Engineer: The target is a class I SAM-dependent methyltransferase, and the binder is a nanobody.

Target: MDLWKFYHVTSMHNIVGSPMSAMKRDELIALLKLPPGATVLDIACGKGETLTQLAEQYDVSGVGVDLSPYCVEDTKRKLRERVPSADIEILELDGAEYKPDRMFDLTMCIGASWVYGGHRGTLQTLKSMTKPGGLVWVGEPYWLKEPVEEYLVAEGCSKETFGSHHENVLIGEQEGLLPLYTAVSSKDDWDRYEALQWYAAEDFTSKHPDDPDVEEILQRVAHKRTKYLRWGRDTLGWALYLFRKSV

Starting binder: EVQLLESGGGEVQPGGSLRLSCAASGFTLRTYPMSWYRQAPGKQREWVSVIYRIGTTNYAESVKGRFTISRDNAKNTLYLQMSSLRAEDTAVYYCAKAKLPGSPPYGDGLLYWGQGTLVTVKP

In silico complex, binder last:
Amino acid sequence: MDLWKFYHVTSMHNIVGSPMSAMKRDELIALLKLPPGATVLDIACGKGETLTQLAEQYDVSGVGVDLSPYCVEDTKRKLRERVPSADIEILELDGAEYKPDRMFDLTMCIGASWVYGGHRGTLQTLKSMTKPGGLVWVGEPYWLKEPVEEYLVAEGCSKETFGSHHENVLIGEQEGLLPLYTAVSSKDDWDRYEALQWYAAEDFTSKHPDDPDVEEILQRVAHKRTKYLRWGRDTLGWALYLFRKSV
Amino acid sequence: EVQLLESGGGEVQPGGSLRLSCAASGFTLRTYPMSWYRQAPGKQREWVSVIYRIGTTNYAESVKGRFTISRDNAKNTLYLQMSSLRAEDTAVYYCAKAKLPGSPPYGDGLLYWGQGTLVTVKP
């Protein structure tokens, strides 16, 4: 099965690809206070909700980058429908290959730190593309508590894969970024994010019962649901972090 | 067709060194996150190290300072240089490739696996 198809199907009812409520996202967006004519970069922009909201609220221009052809098409459609006059270019490209021809007032990589080798690498890379005094906005998992070995094995990861919430902020400071704001995912934010994927899988199979990937989609979703409910819900956190680059 | 062929395993005395290789074919190695995992007898497979597309590396605490992951893009080959080997490093070592260029180098069902190479550190 094409994994881009799996992610597209299971995220069909998720407005954003992260366990963060619209209210918490809207509060952070309001704090950005972007100047007139601000330019933005969104690496791994997903379905383009953040870029679209920024264009609606701040009249920005910029670039969105995503490797998923489904996300690229969704983002382009969303921009055409909601902000047809916005000057935002969408690239179907691996963020690691993106070569900017300018600096940005705001750089983002929300929930995709593996593109740049982890949280520190993400902050370093975004900082290098951000104007002095500009903003860096990321989203990153963190451990709520020491993960049990069974969970680590089930996920194919280690305790070193993520840090703590404190470490995620501290890394920004170590990289010369000033922490401005953070918001953490509640259990309700997480439950909604995960459960909409279970719902979307069943919705897809109802609408497309003859699709050859139906059984694999349902099996993967059931496996994910079990890992989340058994371990993930109490072990893995997620947060938005907003930093400012020095003048 | 994606293929990952590990080699370089063998028997070694405590404190010794080995270099593992993973010859990749069917894809360009530098365009994917690449990892090493290991499985000791009677234990579950555990993560050892990763190299991301941009060359950033990370290590399990148990091997940090002793193991070095690297790659040779011209040879399409991943390496694990192991030094100061201990009895608890005895395992089958697996090379792993992320399934998509933009996917995490971890997560169940997100990796292609090699067949493994055995490393035995004598007691």
């Amino acid at each position: 099965m094409d994994l881009w198809k799996f992610y597209h199907v299971t995220s069909m009812h998720n407005i954003v690809g992260s366990p963060m409520s619209a209210m918490k996202r809207d509060e952070l967006i309001a704090l950005l206070k972007l100047p007139p004519g601000a330019t933005v970069l969104d690496i791994a922009c997903g379905k383009g909700e953040t870029l679209t909201q920024l264009a609606e609220q701040y009249d920005v221009s910029g670039v969105g980058v995503d490797l998923s052809p489904y996300c690229v098409e969704d983002t382009k459609r969303k921009l055409r429908e909601r902000v047809p006059s916005a000057d935002i270019e969408i690239l179907e490209l691996d963020g690691a290959e993106y070569k900017p021809d300018r600096m940005f007032d705001l750089t983002m990589c929300i929930g995709a730190s593996w593109v740049y080798g982890g949280h520190r690498g993400t902050l370093q890379t975004l900082k290098s593309m951000t104007k002095p005094g500009g903003l860096v906005w990321v989203g990153e998992p963190y451990w709520l508590k020491e993960p049990v070995e069974e969970y680590l094995v089930a996920e194919g990861c280690s305790k070193e894969t993520f840090g703590s919430h404190h470490e995620n902020v501290l890394i920004g400071e170590q990289e010369g970024l000033l922490p401005l704001y953070t918001a953490v995912s509640s259990k309700d934010d997480w439950d909604r994010y995960e459960a909409l994927q279970w719902y979307a899988a069943e919705d897809f199979t109802s609408k497309h019962p003859d699709d050859p990937d139906v059984e694999e989609i349902l099996q993967r979703v059931a496996h994910k649901r079990t890992k989340y409910l058994r371990w993930g819900r109490d072990t893995l956190g997620w947060a938005l972090y907003l930093f400012r680059k020095s003048v | 067709e994606v293929q990952l062929l590990e080699s370089g395993g063998g028997e070694v005395q405590p404190g010794g060194s080995l270099r593992l290789s993973c010859a990749a074919s069917g894809f360009t190695l530098r365009t994917y996150p690449m990892s090493w995992y290991r499985q000791a007898p009677g234990k579950q497979r555990e993560w050892v190290s990763v190299i991301y597309r941009i060359g950033t590396t990370n290590y399990a605490e148990s091997v940090k300072g002793r193991f070095t992951i690297s790659r040779d893009n011209a040879k399409n080959t991943l390496y694990l240089q192991m030094s100061s080997l201990r009895a608890e490093d005895t395992a089958v070592y697996y090379c792993a490739k992320a399934k998509l260029p933009g996917s995490p180098p971890y997560g169940d069902g997100l990796l292609y696996w090699g067949q493994g190479t055995l490393v035995t550190v004598k007691p």

Where do they meet?

Analyst: Across target helices and loops, including hydrophobic L3, W4, Y7 and W114, acidic D94 and E97, and basic R220 and K227. Numbering is sequential along each chain, not by antibody convention. The structures, and each mutation's effect on binding, are computed rather than measured.

Engineer: How does Y52->N in the binder's CDR2 alter recognition?

Analyst: Predicted recognition worsens. The tyrosine rests against target W114 and G117, which the smaller, polar asparagine probably cannot cover. The variant has no reliable placement.

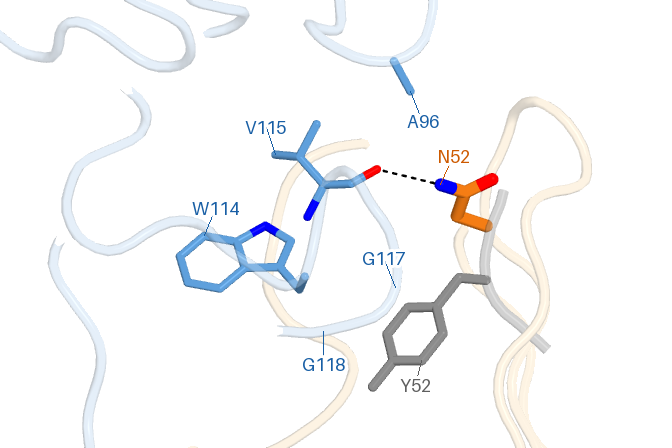
Y52->N, with the old side chain gray, the new one orange, and target residues including W114 and G117 blue. Here and below, any dashes link polar atoms that lie close in one sampled model; the text counts only contacts that most of the models share.

Engineer: With P104->I in CDR3, is binding tightened or loosened?

Analyst: Greatly loosened, by the look of the prediction. Proline lies against target W114 and may also fix the loop's bend. With isoleucine, the binding geometry is uncertain.

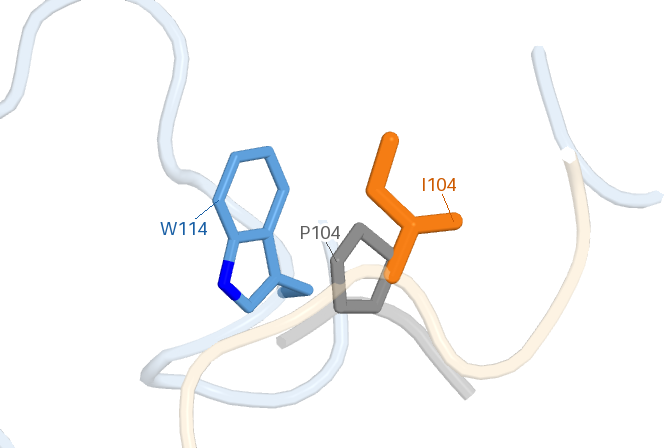
P104->I beside target W114.

Engineer: If CDR2 acquires R53->K, which way does binding move?

Analyst: Upward, computationally, making this the best design so far. Lysine keeps arginine's salt bridges to target D94 and E97, while binder N58 loses a hydrogen bond to the backbone of target E160. These contacts don't explain the gain.

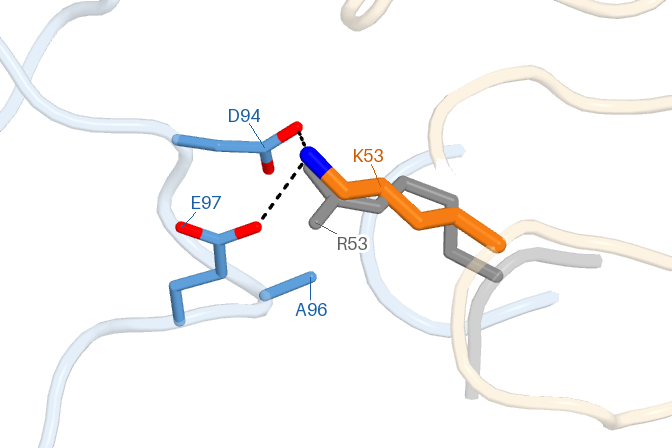
R53->K beside target D94, A96 and E97.

Engineer: What would you anticipate from L110->M in CDR3?

Analyst: Essentially no change in predicted binding, so leucine stays. Methionine retains the contact with target L3 and reaches Y7 too, without evident benefit.

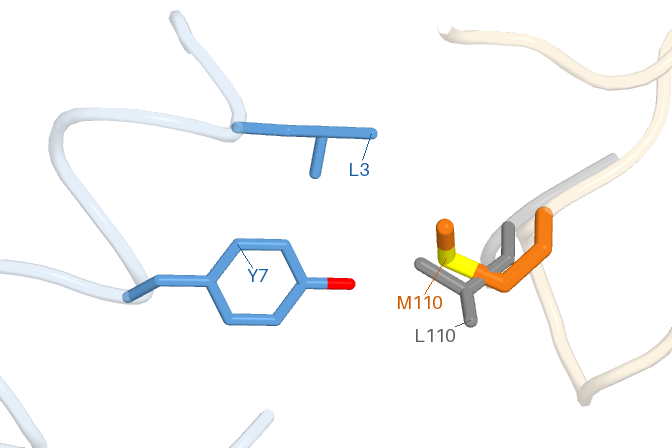
L110->M beside target L3 and Y7.

Engineer: Is P101->F in CDR3 a gain-of-binding mutation?

Analyst: No, a large loss is predicted. Proline sits against target L67. Phenylalanine may crowd that spot or reshape the loop, though its contacts cannot be assigned reliably.

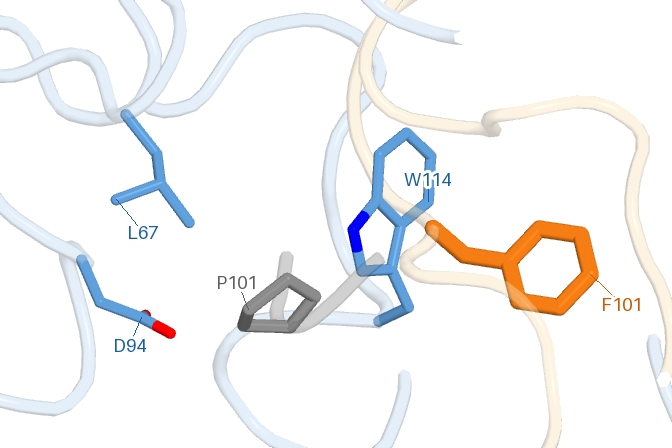
P101->F overlaid on the earlier design's pose, with target L67, D94 and W114.

Engineer: How does K53->T/L100->G/L110->D affect recognition?

Analyst: Modelled recognition worsens. Threonine gives up the salt bridges to target D94 and E97. Glycine only grazes target L3, where leucine covered L3 and W4. Aspartate trades target L3 for a salt bridge to R220, and binder E61 loses its backbone hydrogen bond to target E160. No single mutation can take the blame.

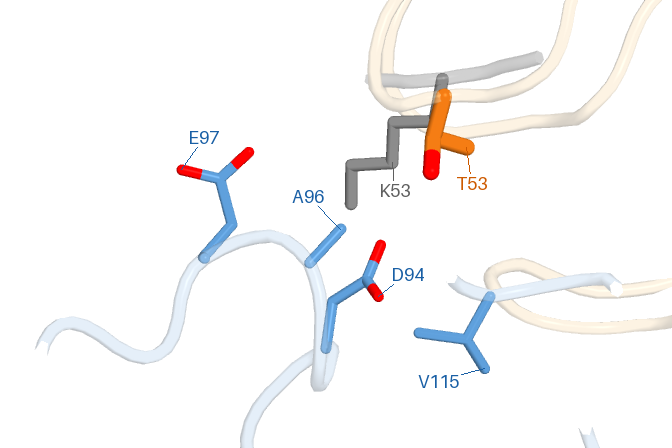
K53->T beside target D94, A96, E97 and V115.

Engineer: Does K53->I alone tighten or loosen binding?

Analyst: It is predicted to loosen it. Isoleucine touches target A96 but cannot pair with D94 and E97, suggesting that this acidic patch prefers a positive charge.

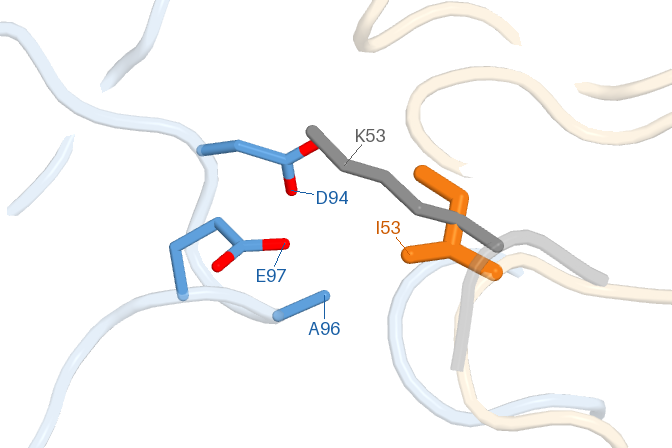
K53->I beside target D94, A96 and E97.

Engineer: Suppose the best design so far acquires T56->V/G107->Y/D108->Y. Where does binding go?

Analyst: Sharply downward in the prediction, with no dependable pose. Beforehand, binder T56 touches target G117, G107 shares a backbone hydrogen bond with target E155, and D108 hydrogen-bonds to target H223. Two bulky tyrosines might disrupt that stretch of CDR3, but this step doesn't separate the three effects.

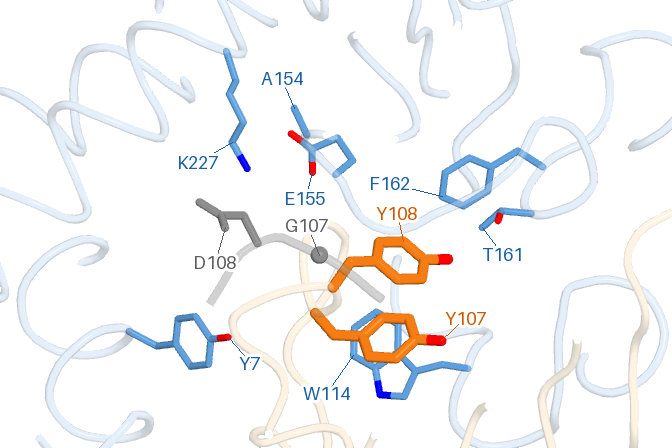
G107->Y/D108->Y overlaid on the earlier design's pose, with target residues including E155, F162 and K227.

Engineer: What would you expect from Y52->N with binder K53 in place?

Analyst: A steep decline in computed binding, with the variant's placement unresolved. Losing the ring against target W114 and G117 seems costly in both backgrounds.

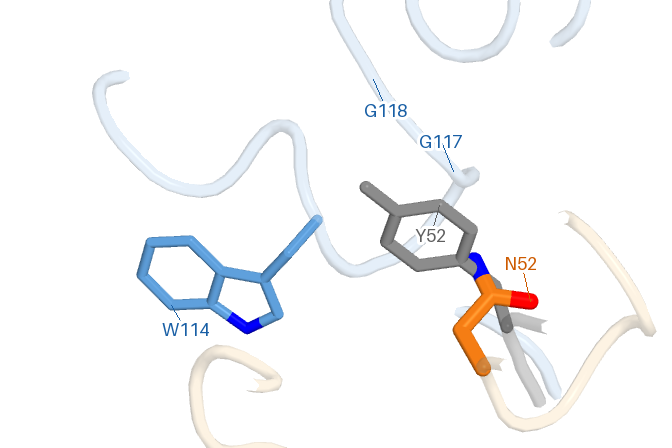
Y52->N beside target W114, G117 and G118.

Engineer: Should P104->Y count as a gain?

Analyst: No, predicted binding falls heavily, and no trustworthy arrangement emerges. An aromatic ring could in principle stack on target W114, but apparently cannot replace the compact, rigid proline there.

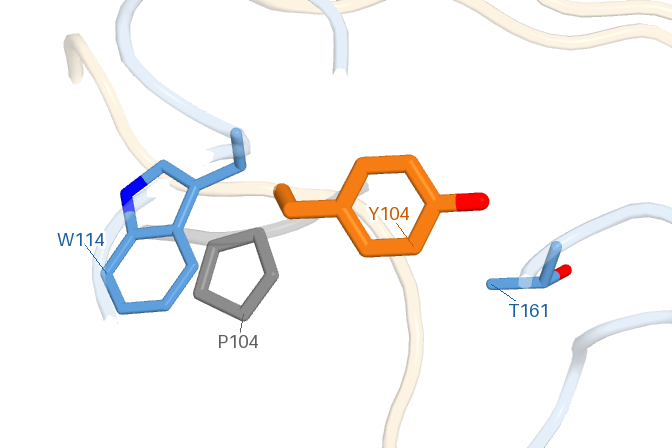
P104->Y beside target W114 and T161.

Engineer: How does P104->I alter recognition now that the binder carries K53?

Analyst: It is again predicted to be far worse, with an uncertain pose. Hydrophobicity alone seems insufficient against target W114, so proline's shape or backbone constraint probably matters.

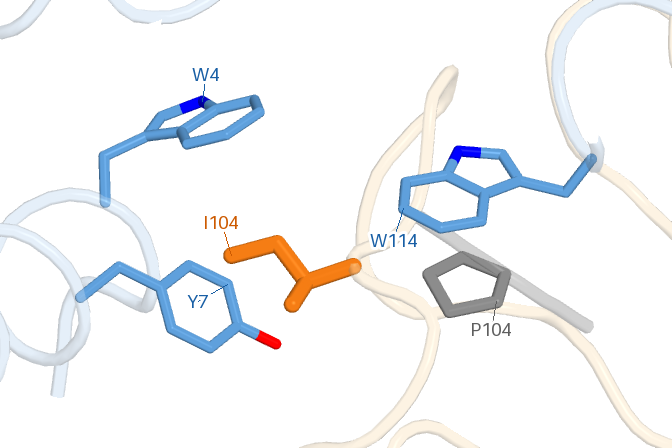
P104->I overlaid on the earlier design's pose, with target W4, Y7 and W114.

Engineer: With S103->G/Y106->W/G109->D in CDR3, is binding tighter or looser?

Analyst: Tighter, as modelled, and all three carry forward. Position 103 only brushes target W114 either way. Tryptophan keeps tyrosine's contacts with target C157, T161 and F162. Aspartate forms a salt bridge with target R220, which glycine scarcely reached. Both the charge pairing and the larger ring could help, but neither is isolated.

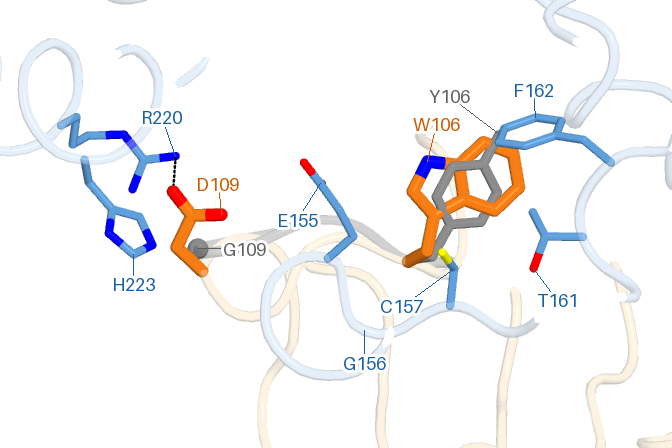
Y106->W/G109->D with target residues including C157, T161, F162 and R220.

Engineer: If this design acquires Y52->W, which way does binding move?

Analyst: Far downward, by the prediction. Tryptophan still meets target W114 and G117, but binder T56 loses its contact with G117. The larger ring may displace its neighbour, though that hardly explains so large a drop.

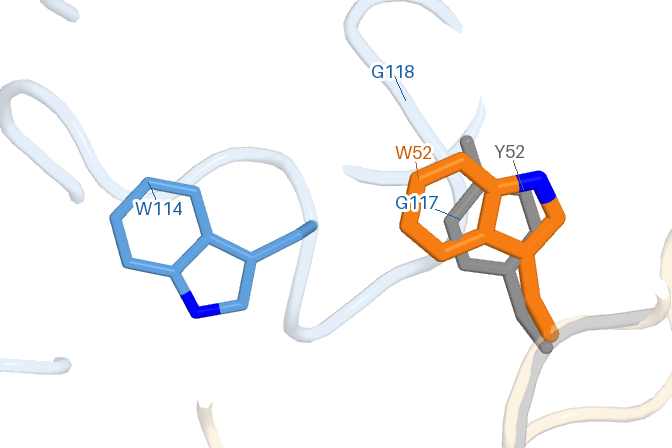
Y52->W beside target W114, G117 and G118.

Engineer: What do you anticipate from I54->F/P101->Y/G107->N?

Analyst: A large predicted decline. Before this step, binder I54 nestles against target A96 and Y116, P101 meets target L67, and G107 bonds to the backbone of target E155. Every replacement is bigger, so crowding is plausible, but the variant cannot be placed with confidence and no one cause stands out.

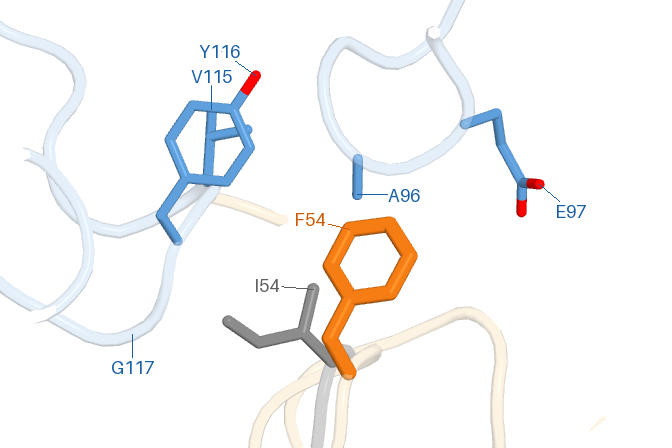
I54->F overlaid on the earlier design's pose, with target residues including A96 and Y116.

Engineer: Is L110->M a gain-of-binding mutation in the best design so far?

Analyst: Yes, a gain is predicted, and it is kept. Leucine here only skims target L3, Y7 and R220, whereas methionine settles against L3 and Y7, although binder W106 loses contact with target C157. This mutation was neutral earlier. Perhaps the intervening CDR3 changes leave a gap that the longer, flexible side chain can span.

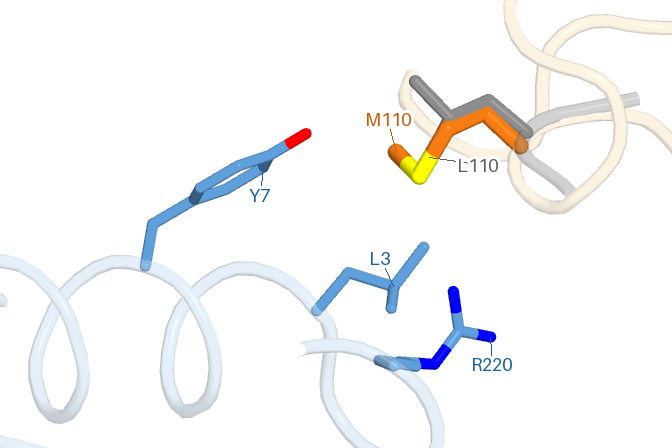
L110->M beside target L3, Y7 and R220.

Engineer: How does L100->W in CDR3 alter recognition?

Analyst: Predicted recognition worsens greatly. Tryptophan touches target L3, W4 and Y7, just as leucine does. Binder D109 loses its backbone hydrogen bond to target R220, although binder W106 regains target C157 and binder K99 no longer sits near the like-charged R220. The bulk may shift the loop, but these mixed changes don't explain the size of the loss.

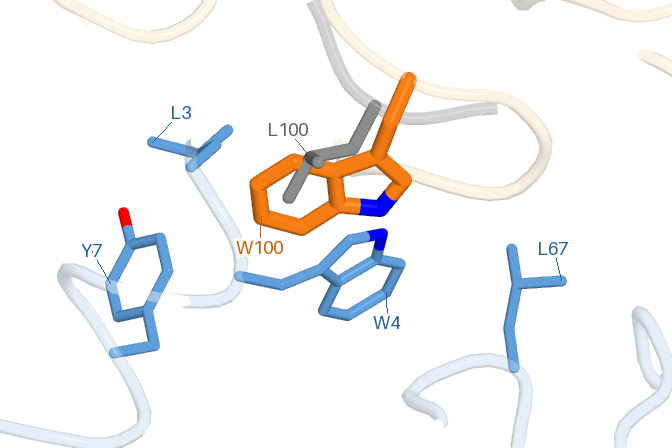
L100->W beside target L3, W4, Y7 and L67.

Engineer: Which design comes out best overall?

Analyst: The one carrying R53->K/S103->G/Y106->W/G109->D/L110->M. It is predicted to bind far better than the start, with moderate confidence in its interface.

Final binder: EVQLLESGGGEVQPGGSLRLSCAASGFTLRTYPMSWYRQAPGKQREWVSVIYKIGTTNYAESVKGRFTISRDNAKNTLYLQMSSLRAEDTAVYYCAKAKLPGGPPWGDDMLYWGQGTLVTVKP

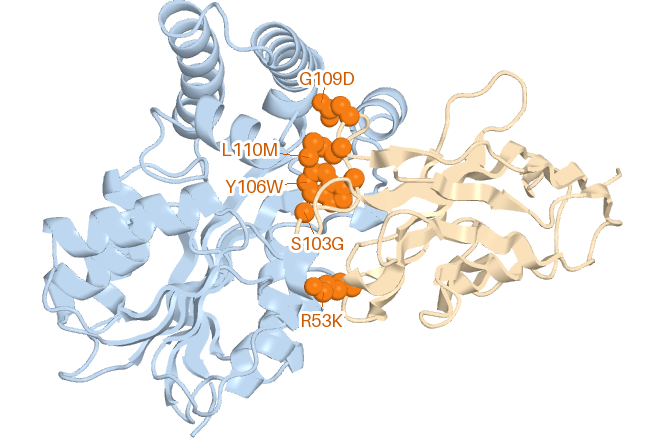
The final complex, with the target pale blue, the binder pale orange, and side chains that differ from the start as orange spheres.

Engineer: What does this target want from a binder?

Analyst: In CDR2, the predictions favor tyrosine at 52 against target W114 and G117, and a positive residue at 53, preferably lysine, facing target D94 and E97.

In CDR3, they favor prolines at 101 and 104 against target L67 and W114, with leucine at 100 and methionine at 110 on the patch around target L3 and Y7. Methionine's benefit appears only alongside binder G103, W106 and D109. Those three are supported as a group, placing an aromatic ring on target T161 and F162 and an acid by R220.

The best design also retains binder I54, T56, G107 and D108, though these were changed only in combinations. Its framework contacts, such as Y37 on target G156 and W47 on target S158, remain untested.

The predictions argue against removing the charge at 53, replacing either proline, exchanging Y52 for asparagine or tryptophan, or putting a large ring at 100. A bigger side chain can keep the same neighbours and still fare much worse.